The starting design was a 122-residue nanobody that sat against several strands and neighbouring loops of a YmaF family protein from Eubacteriales, using its framework as well as its three CDR loops. All structures and binding effects described here were predicted by computation, and none is an experimental finding.

Target sequence: MNEDIKKPCHPKQHVHEVTGSVKIAGCCEYAHNHRFATVSSEAIPCDGTHVHEVKFQTDSCNGHTHEFCGTSSPAIDVGCGKHVHLIKGCTSMDAGHKHDFIVATLIENPVCD

Starting nanobody: QVQLQESGGGSVQPGGSLTLSCAASGYISRNTIFGWFRQAPGKENEGVAAISVRTGSTTYADSVKGRFTISRDNAKDTVYLRMNSLKPEDTAIYYCASVDLDYGYRDAAAYWGQGTQVTVSS

The predicted pose of the binder on its target:
């Protein structure tokens, strides 16, 4: 950009890594789970706190994957000025089943200095 | 392993109060977060309140701020959700959950109970 207008830096904006496993589903030899690893949306402000959107597609297991899209809990202070969020949910129905999960994000990472 | 048992649900009139309890058994590390989630029929899970074991810090969803209070009794490993000024939109199954941040991305680090029904109707 060669114009006088500069893109503002947003010191409050951040994202969280979200990694985890969904709970086991399936019976006997078909018992399985899936893993996921993603990065949340930027913070979405709400009354005195914020939330994030979280979307993922799991890894493949037994020839299928699952998807999830949802909103995190509000920020949870964990000390030293850092915070996390929780997500509890259920994946998409694929291959005749779903998986439940709950995950905590990692602490926040800024997107702009 | 951690086992969680919710209790205290029931039916109340609008404006009423209930206190939910969540008894935790098993190892509870200092880096555990307890949370209350709710799910109404046809809706997504909503995190309504959480408490950090490490810091005692609490957080609340906008929809329940000023009406709900989460607390924890260290001696009994019990987490409470005191719900005041209940509204019909608070009707849901309420789940207590725990997540150990030391293992927060692993299946074995996160637990929830079977839930307790709260119904608010006139």

With each chain numbered sequentially, the nanobody's CDR2 ran along target residues Ala75 to Val78. Its Phe37, Val99 and Trp112 covered a patch around target Leu86, Lys88 and Ile102, while the CDR3 backbone hydrogen-bonded to target Lys23. Each mutant was made from and compared with the reference, meaning the best design so far.

The CDR2 replacement Thr59Asn was predicted to impair binding. Asparagine kept threonine's hydrogen bond to the backbone of target Ala75, but lay against target Pro74 instead of Ala75 and Ile76. The nanobody's Asp62 also lost its hydrogen bond and packing with target Asp47. These losses may have outweighed the gains, which included a salt bridge from nanobody Lys65 to that aspartate.

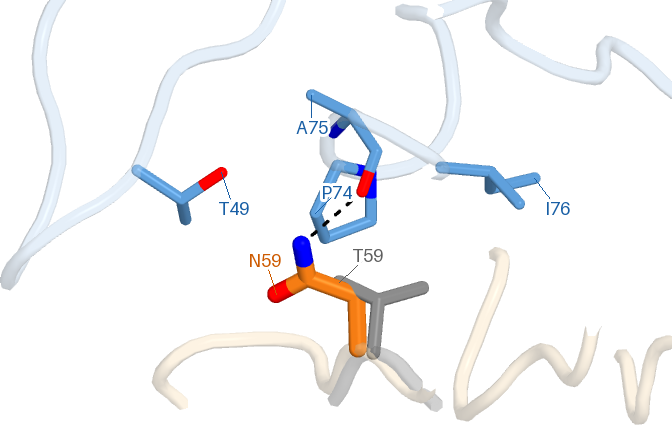
Thr59Asn is shown with the old side chain gray, the new one orange, and target Thr49, Pro74, Ala75 and Ile76 blue. Here and below, any dashes link polar atoms that lie close in one sampled model; the description keeps to bonds found in a majority of the models.

A mutant combining Val99Met and Tyr105His in CDR3 was expected to be a much weaker binder. Methionine retained contact with target Leu86 and Ile102 and reached on to Val103 and Ala104. Histidine, however, only grazed target Thr19, where tyrosine had rested, and nanobody Asp107 lost its backbone hydrogen bond to target Lys23. Neither replacement could be blamed individually.

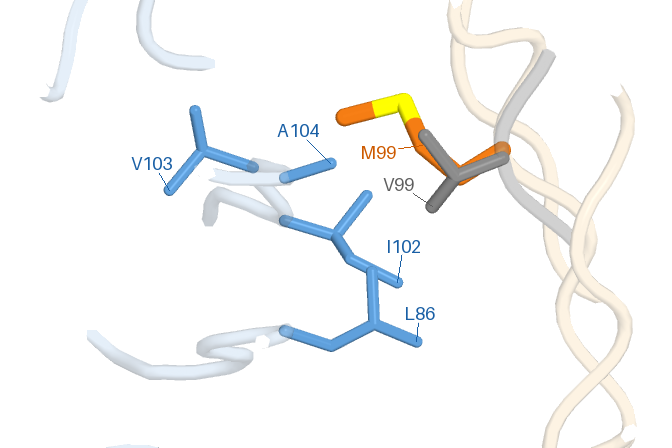
Val99Met is shown with target Leu86, Ile102, Val103 and Ala104.

Thr55Tyr, in CDR2, was predicted to improve binding, and this mutant became the reference. Threonine had touched target Val78 and hydrogen-bonded to the backbone of target Asp77. The tyrosine ring spread across target Val78 and Gly79, while nanobody Ser57 now bonded to the Asp77 backbone. Broader coverage with that backbone still engaged may have helped.

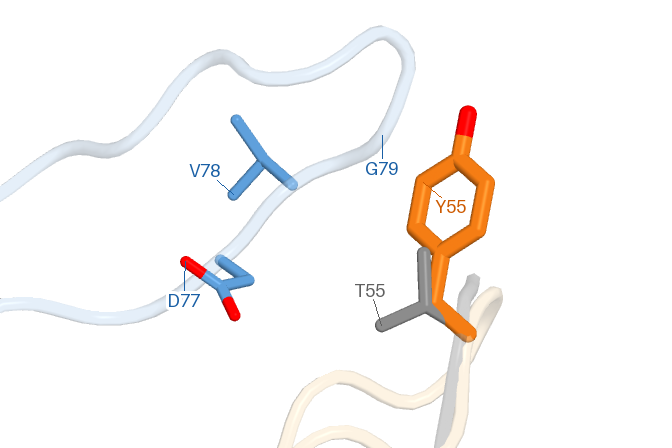
Thr55Tyr appears beside target Asp77, Val78 and Gly79.

Together, Ser52Arg in CDR2 and Tyr111Trp in CDR3 were predicted to impair binding severely. The original residues had only brushed target Asp77 and Ile102, respectively. Both replacements added bulk, but the mutant could not be placed reliably on the target, leaving the cause unresolved.

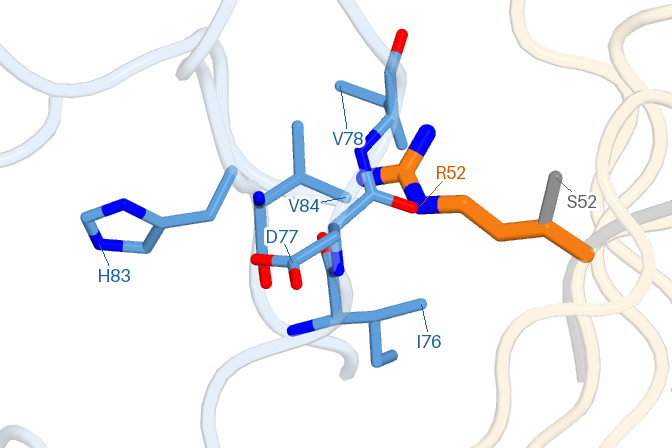
Ser52Arg is overlaid on the reference pose near target Ile76, Asp77, Val78, His83 and Val84.

With Ser57Tyr in CDR2, the nanobody was expected to be a weaker binder. Tyrosine still leaned on target Asp77 but lacked serine's hydrogen bond to its backbone. A short side chain probably positioned a hydroxyl better here, and a new contact between nanobody Tyr105 and target Leu106 apparently did not compensate.

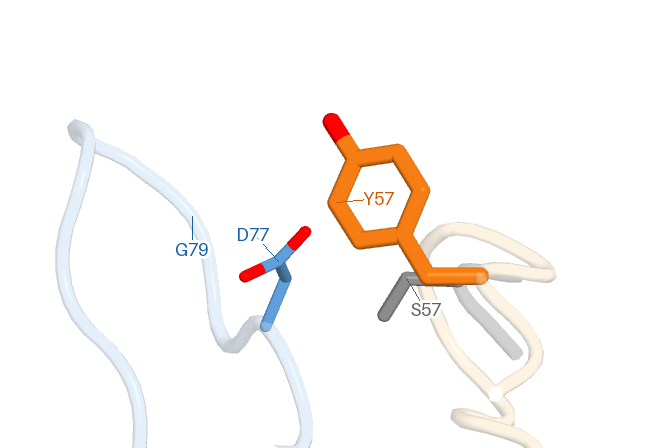
Ser57Tyr is drawn with target Asp77 and Gly79.

Tyr55Arg, also in CDR2, was predicted to impair binding. Arginine lay across target Val78 and Gly79 just as tyrosine had, so the contacts did not explain the difference. One possibility was the cost of holding a long, flexible side chain still.

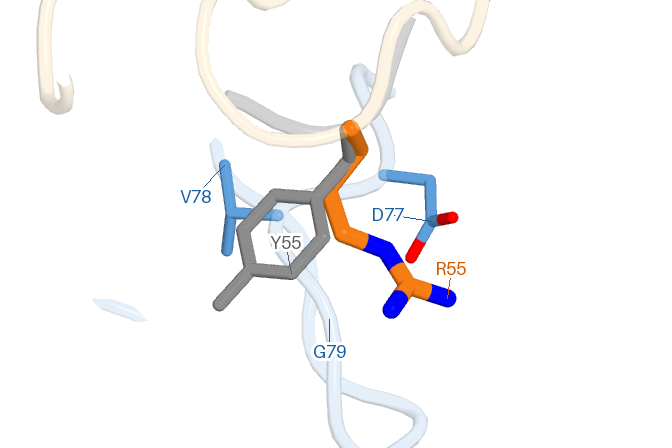
Tyr55Arg is shown against target Asp77, Val78 and Gly79.

Pairing Ala50Ile in CDR2 with Leu101Ile in CDR3 was expected to give a far weaker binder. In the reference, alanine sat against target Ile76 and leucine skimmed target Val78 and Ala104. Although both positions stayed hydrophobic, no dependable binding arrangement emerged, and this mutant alone could not separate their effects.

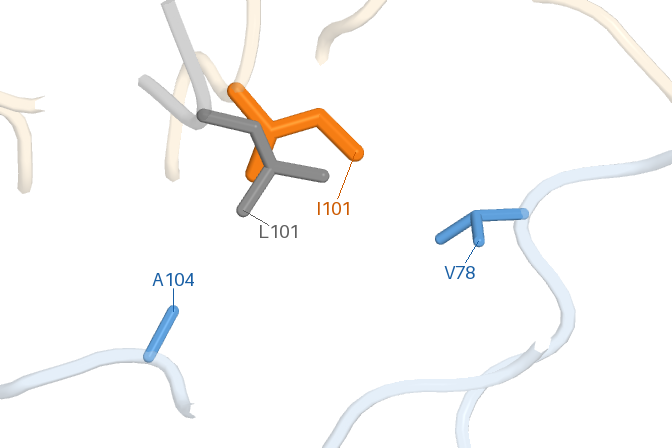
Leu101Ile appears with target Val78 and Ala104.

The CDR3 replacement Ala110Val was predicted to impair binding greatly. Alanine had touched target Ile102 while its backbone hydrogen-bonded to target Lys23. The mutant's placement was uncertain, but valine's extra methyl groups may have crowded a spot where the backbone needed to approach closely.

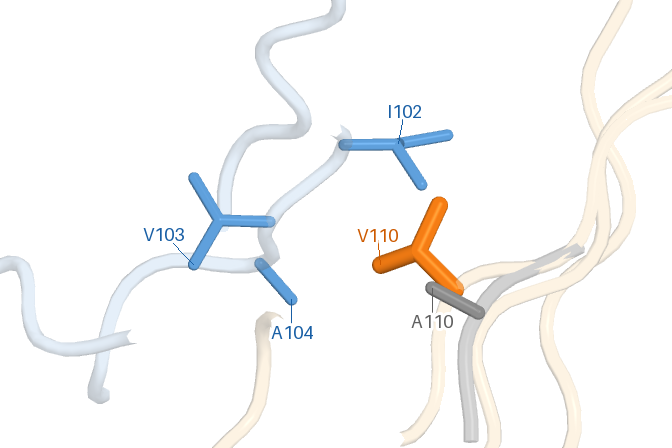
Ala110Val is overlaid on the reference pose beside target Ile102, Val103 and Ala104.

A mutant carrying Ala50Thr in CDR2 and Arg106Tyr in CDR3 was expected to be a much weaker binder. It put a polar, branched residue where alanine had met target Ile76, and removed a charged residue that had scarcely reached target Ser21. With no trustworthy model of the complex, either or both could have been responsible.

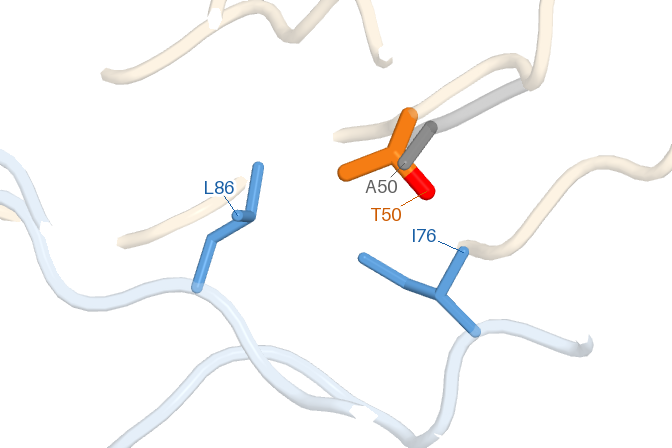
Ala50Thr is drawn with target Ile76 and Leu86.

Ser52Gly, in CDR2, was predicted to impair binding sharply. Serine's marginal contact with target Asp77 gave way to no consistent contact, and nanobody Ser57 lost its hydrogen bond to the Asp77 backbone. Because glycine allows more backbone freedom, this suggested that serine helped maintain the loop's shape.

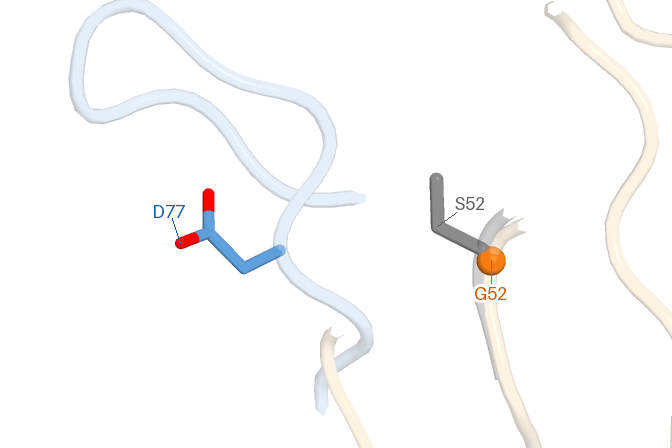
Ser52Gly is shown near target Asp77.

Combining Ser57Ala in CDR2 with Leu101Phe in CDR3 was expected to yield a far weaker binder. The first removed the hydroxyl suited to bonding with the backbone of target Asp77, and the second enlarged a residue near target Val78 and Ala104. The resulting complex was too uncertain to show which mattered more.

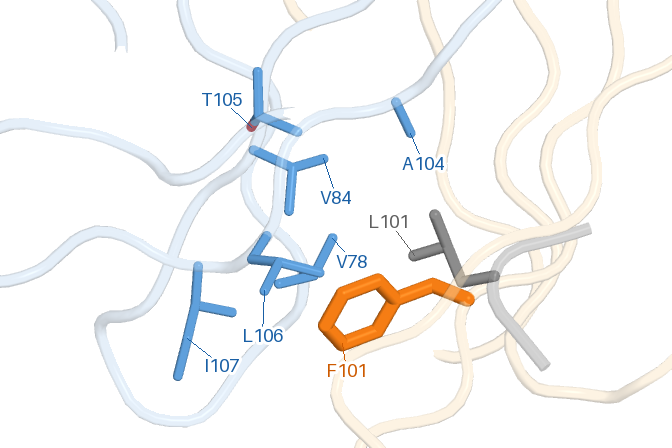
Leu101Phe appears among target Val78, Val84 and Ala104 to Ile107.

For Tyr55Met in CDR2, the prediction was impaired binding. Methionine preserved the contacts with target Val78 and Gly79, and nanobody Arg54 even gained a hydrogen bond to the Val78 backbone. The contacts thus offered no explanation, although methionine shared arginine's flexibility.

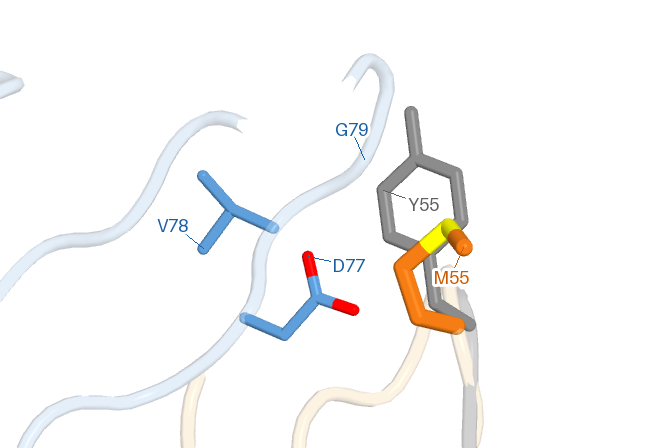
Tyr55Met is drawn beside target Asp77, Val78 and Gly79.

On its own, Ala50Ile was expected to make the nanobody a much weaker binder. Alanine's contact with target Ile76 could not be compared with isoleucine's, because the mutant had no reliable placement. This replacement was therefore enough to cause a large predicted loss without Leu101Ile.

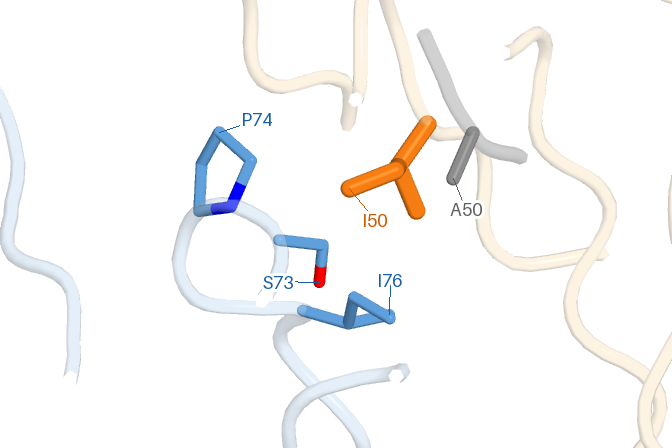
Ala50Ile is shown with target Ser73, Pro74 and Ile76.

At the same position, Ala50Phe was expected to give a stronger binder, and it joined Tyr55 in the reference. The ring kept the contact with target Ile76 and extended to target Ser73 and Leu86. Nanobody Glu44 gained hydrogen bonding to target Thr71, although Ser57 lost its bond to target Asp77 and Thr59 its packing against target Ala75. Shape seemed to matter more than size: isoleucine and threonine branch next to the backbone, whereas phenylalanine carries its bulk farther out, where it could meet the hydrophobic surface.

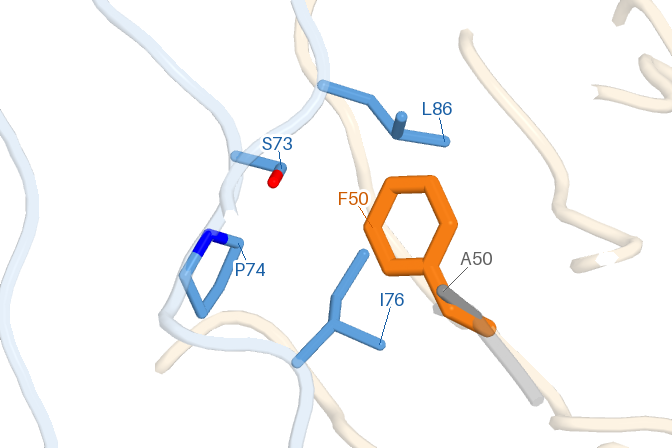
Ala50Phe is shown with target Ser73, Pro74, Ile76 and Leu86.

Tyr55Asp, in CDR2, was predicted to leave binding about unchanged, and the reference kept tyrosine. Aspartate gave up target Val78 and Gly79 without finding a lasting partner, and nanobody Phe37 lost contact with target Leu86. The contacts did not explain this tolerance, which cautioned against treating tyrosine's packing as essential.

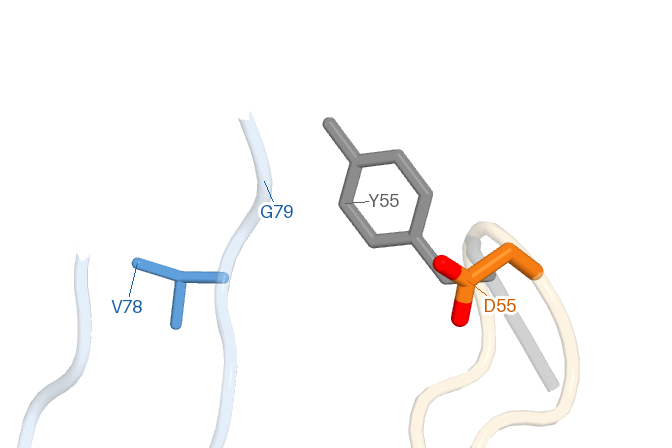
Tyr55Asp appears beside target Val78 and Gly79.

Ile33Tyr in CDR1 and Tyr105Asp in CDR3 were jointly predicted to impair binding severely. Isoleucine had rested on target Ile76, while tyrosine lightly touched the target strands around Thr19 and Val103. Crowding at the first site or an unpaired charge at the second was plausible, but the mutant's position was too uncertain to tell.

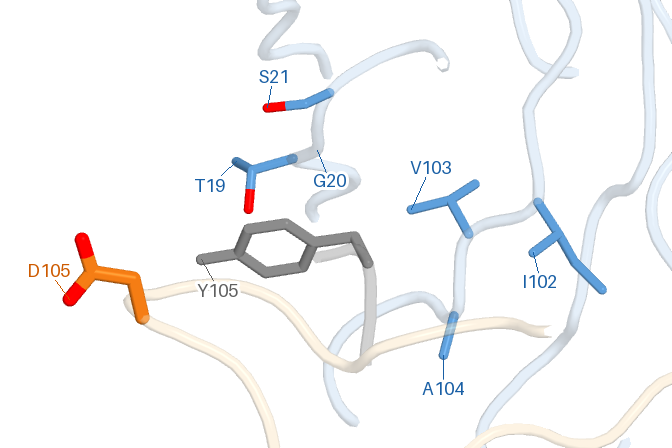
Tyr105Asp is overlaid on the reference pose near target Thr19 to Ser21 and Ile102 to Ala104.

A mutant pairing Thr59Asn in CDR2 with Ala110Gly in CDR3 was expected to be a stronger binder, and both replacements entered the reference. Like threonine, asparagine touched target Ile76 and bonded to the backbone of target Ala75, but it also hydrogen-bonded to the backbone and side chain of target Asp77. Its amide, both donor and acceptor, suited such a network. Glycine gave up target Ile102 while keeping the backbone bond to target Lys23. Elsewhere in the nanobody, Ser57 regained its bond to target Asp77, and Phe50 and Ala61 met target Pro74. Since Thr59Asn had been unfavorable in the starting design, the gain could have depended on Gly110, on the replacements already retained, or on their combination.

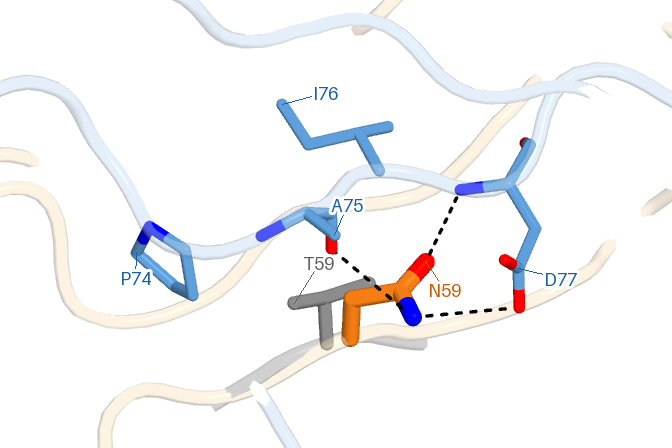
Thr59Asn is drawn with target Pro74, Ala75, Ile76 and Asp77.

Val99Lys, in CDR3, was predicted to impair binding greatly. Valine had nestled against target Leu86 and Ile102. No reliable complex emerged for lysine, whose length and charge probably suited this hydrophobic patch poorly.

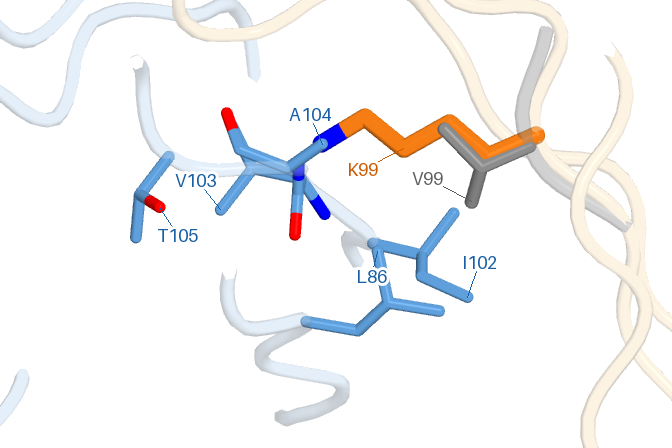
Val99Lys is overlaid on the reference pose beside target Leu86 and Ile102 to Thr105.

The best design overall carried Ala50Phe, Thr55Tyr, Thr59Asn and Ala110Gly. It had a confidently modelled interface and was expected to be a much stronger binder than the starting nanobody.

Final sequence: QVQLQESGGGSVQPGGSLTLSCAASGYISRNTIFGWFRQAPGKENEGVAFISVRYGSTNYADSVKGRFTISRDNAKDTVYLRMNSLKPEDTAIYYCASVDLDYGYRDAAGYWGQGTQVTVSS

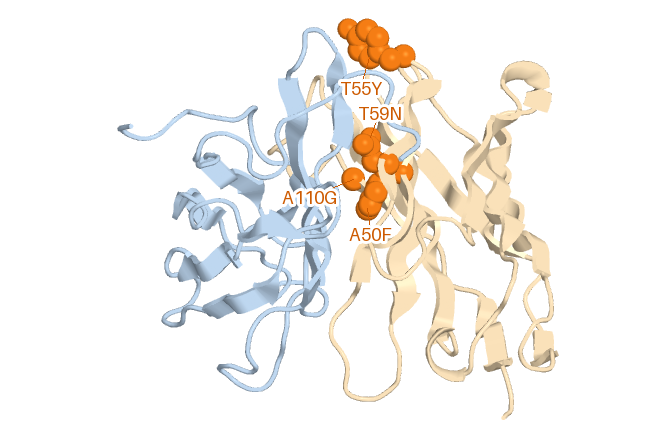
The final complex is shown with the target pale blue, the nanobody pale orange, and side chains that differ from the start as orange spheres.

Taken together, the predictions favored hydrophobic cover over target Ile76, Leu86 and Ile102, supplied by an aromatic ring at nanobody position 50 and compact aliphatic residues at 33 and 99. The nanobody's Phe37 and Trp112 extended that cover, and its Asn45 bonded to target Lys88, though these were never varied. Along target Ala75 to Asp77, short polar side chains were favored: the nanobody's Ser52, Ser57 and, in the final combination, Asn59. Nanobody position 110 suited alanine or glycine, with its backbone bonded to target Lys23. At position 55, tyrosine was preferred to threonine, arginine and methionine, although aspartate did about as well.

The predictions argued against isoleucine at nanobody position 50, valine at 110, lysine at 99, tyrosine at 57 and glycine at 52. They favored added bulk where its shape matched the target, and small residues where the interface relied on hydrogen bonds to a backbone.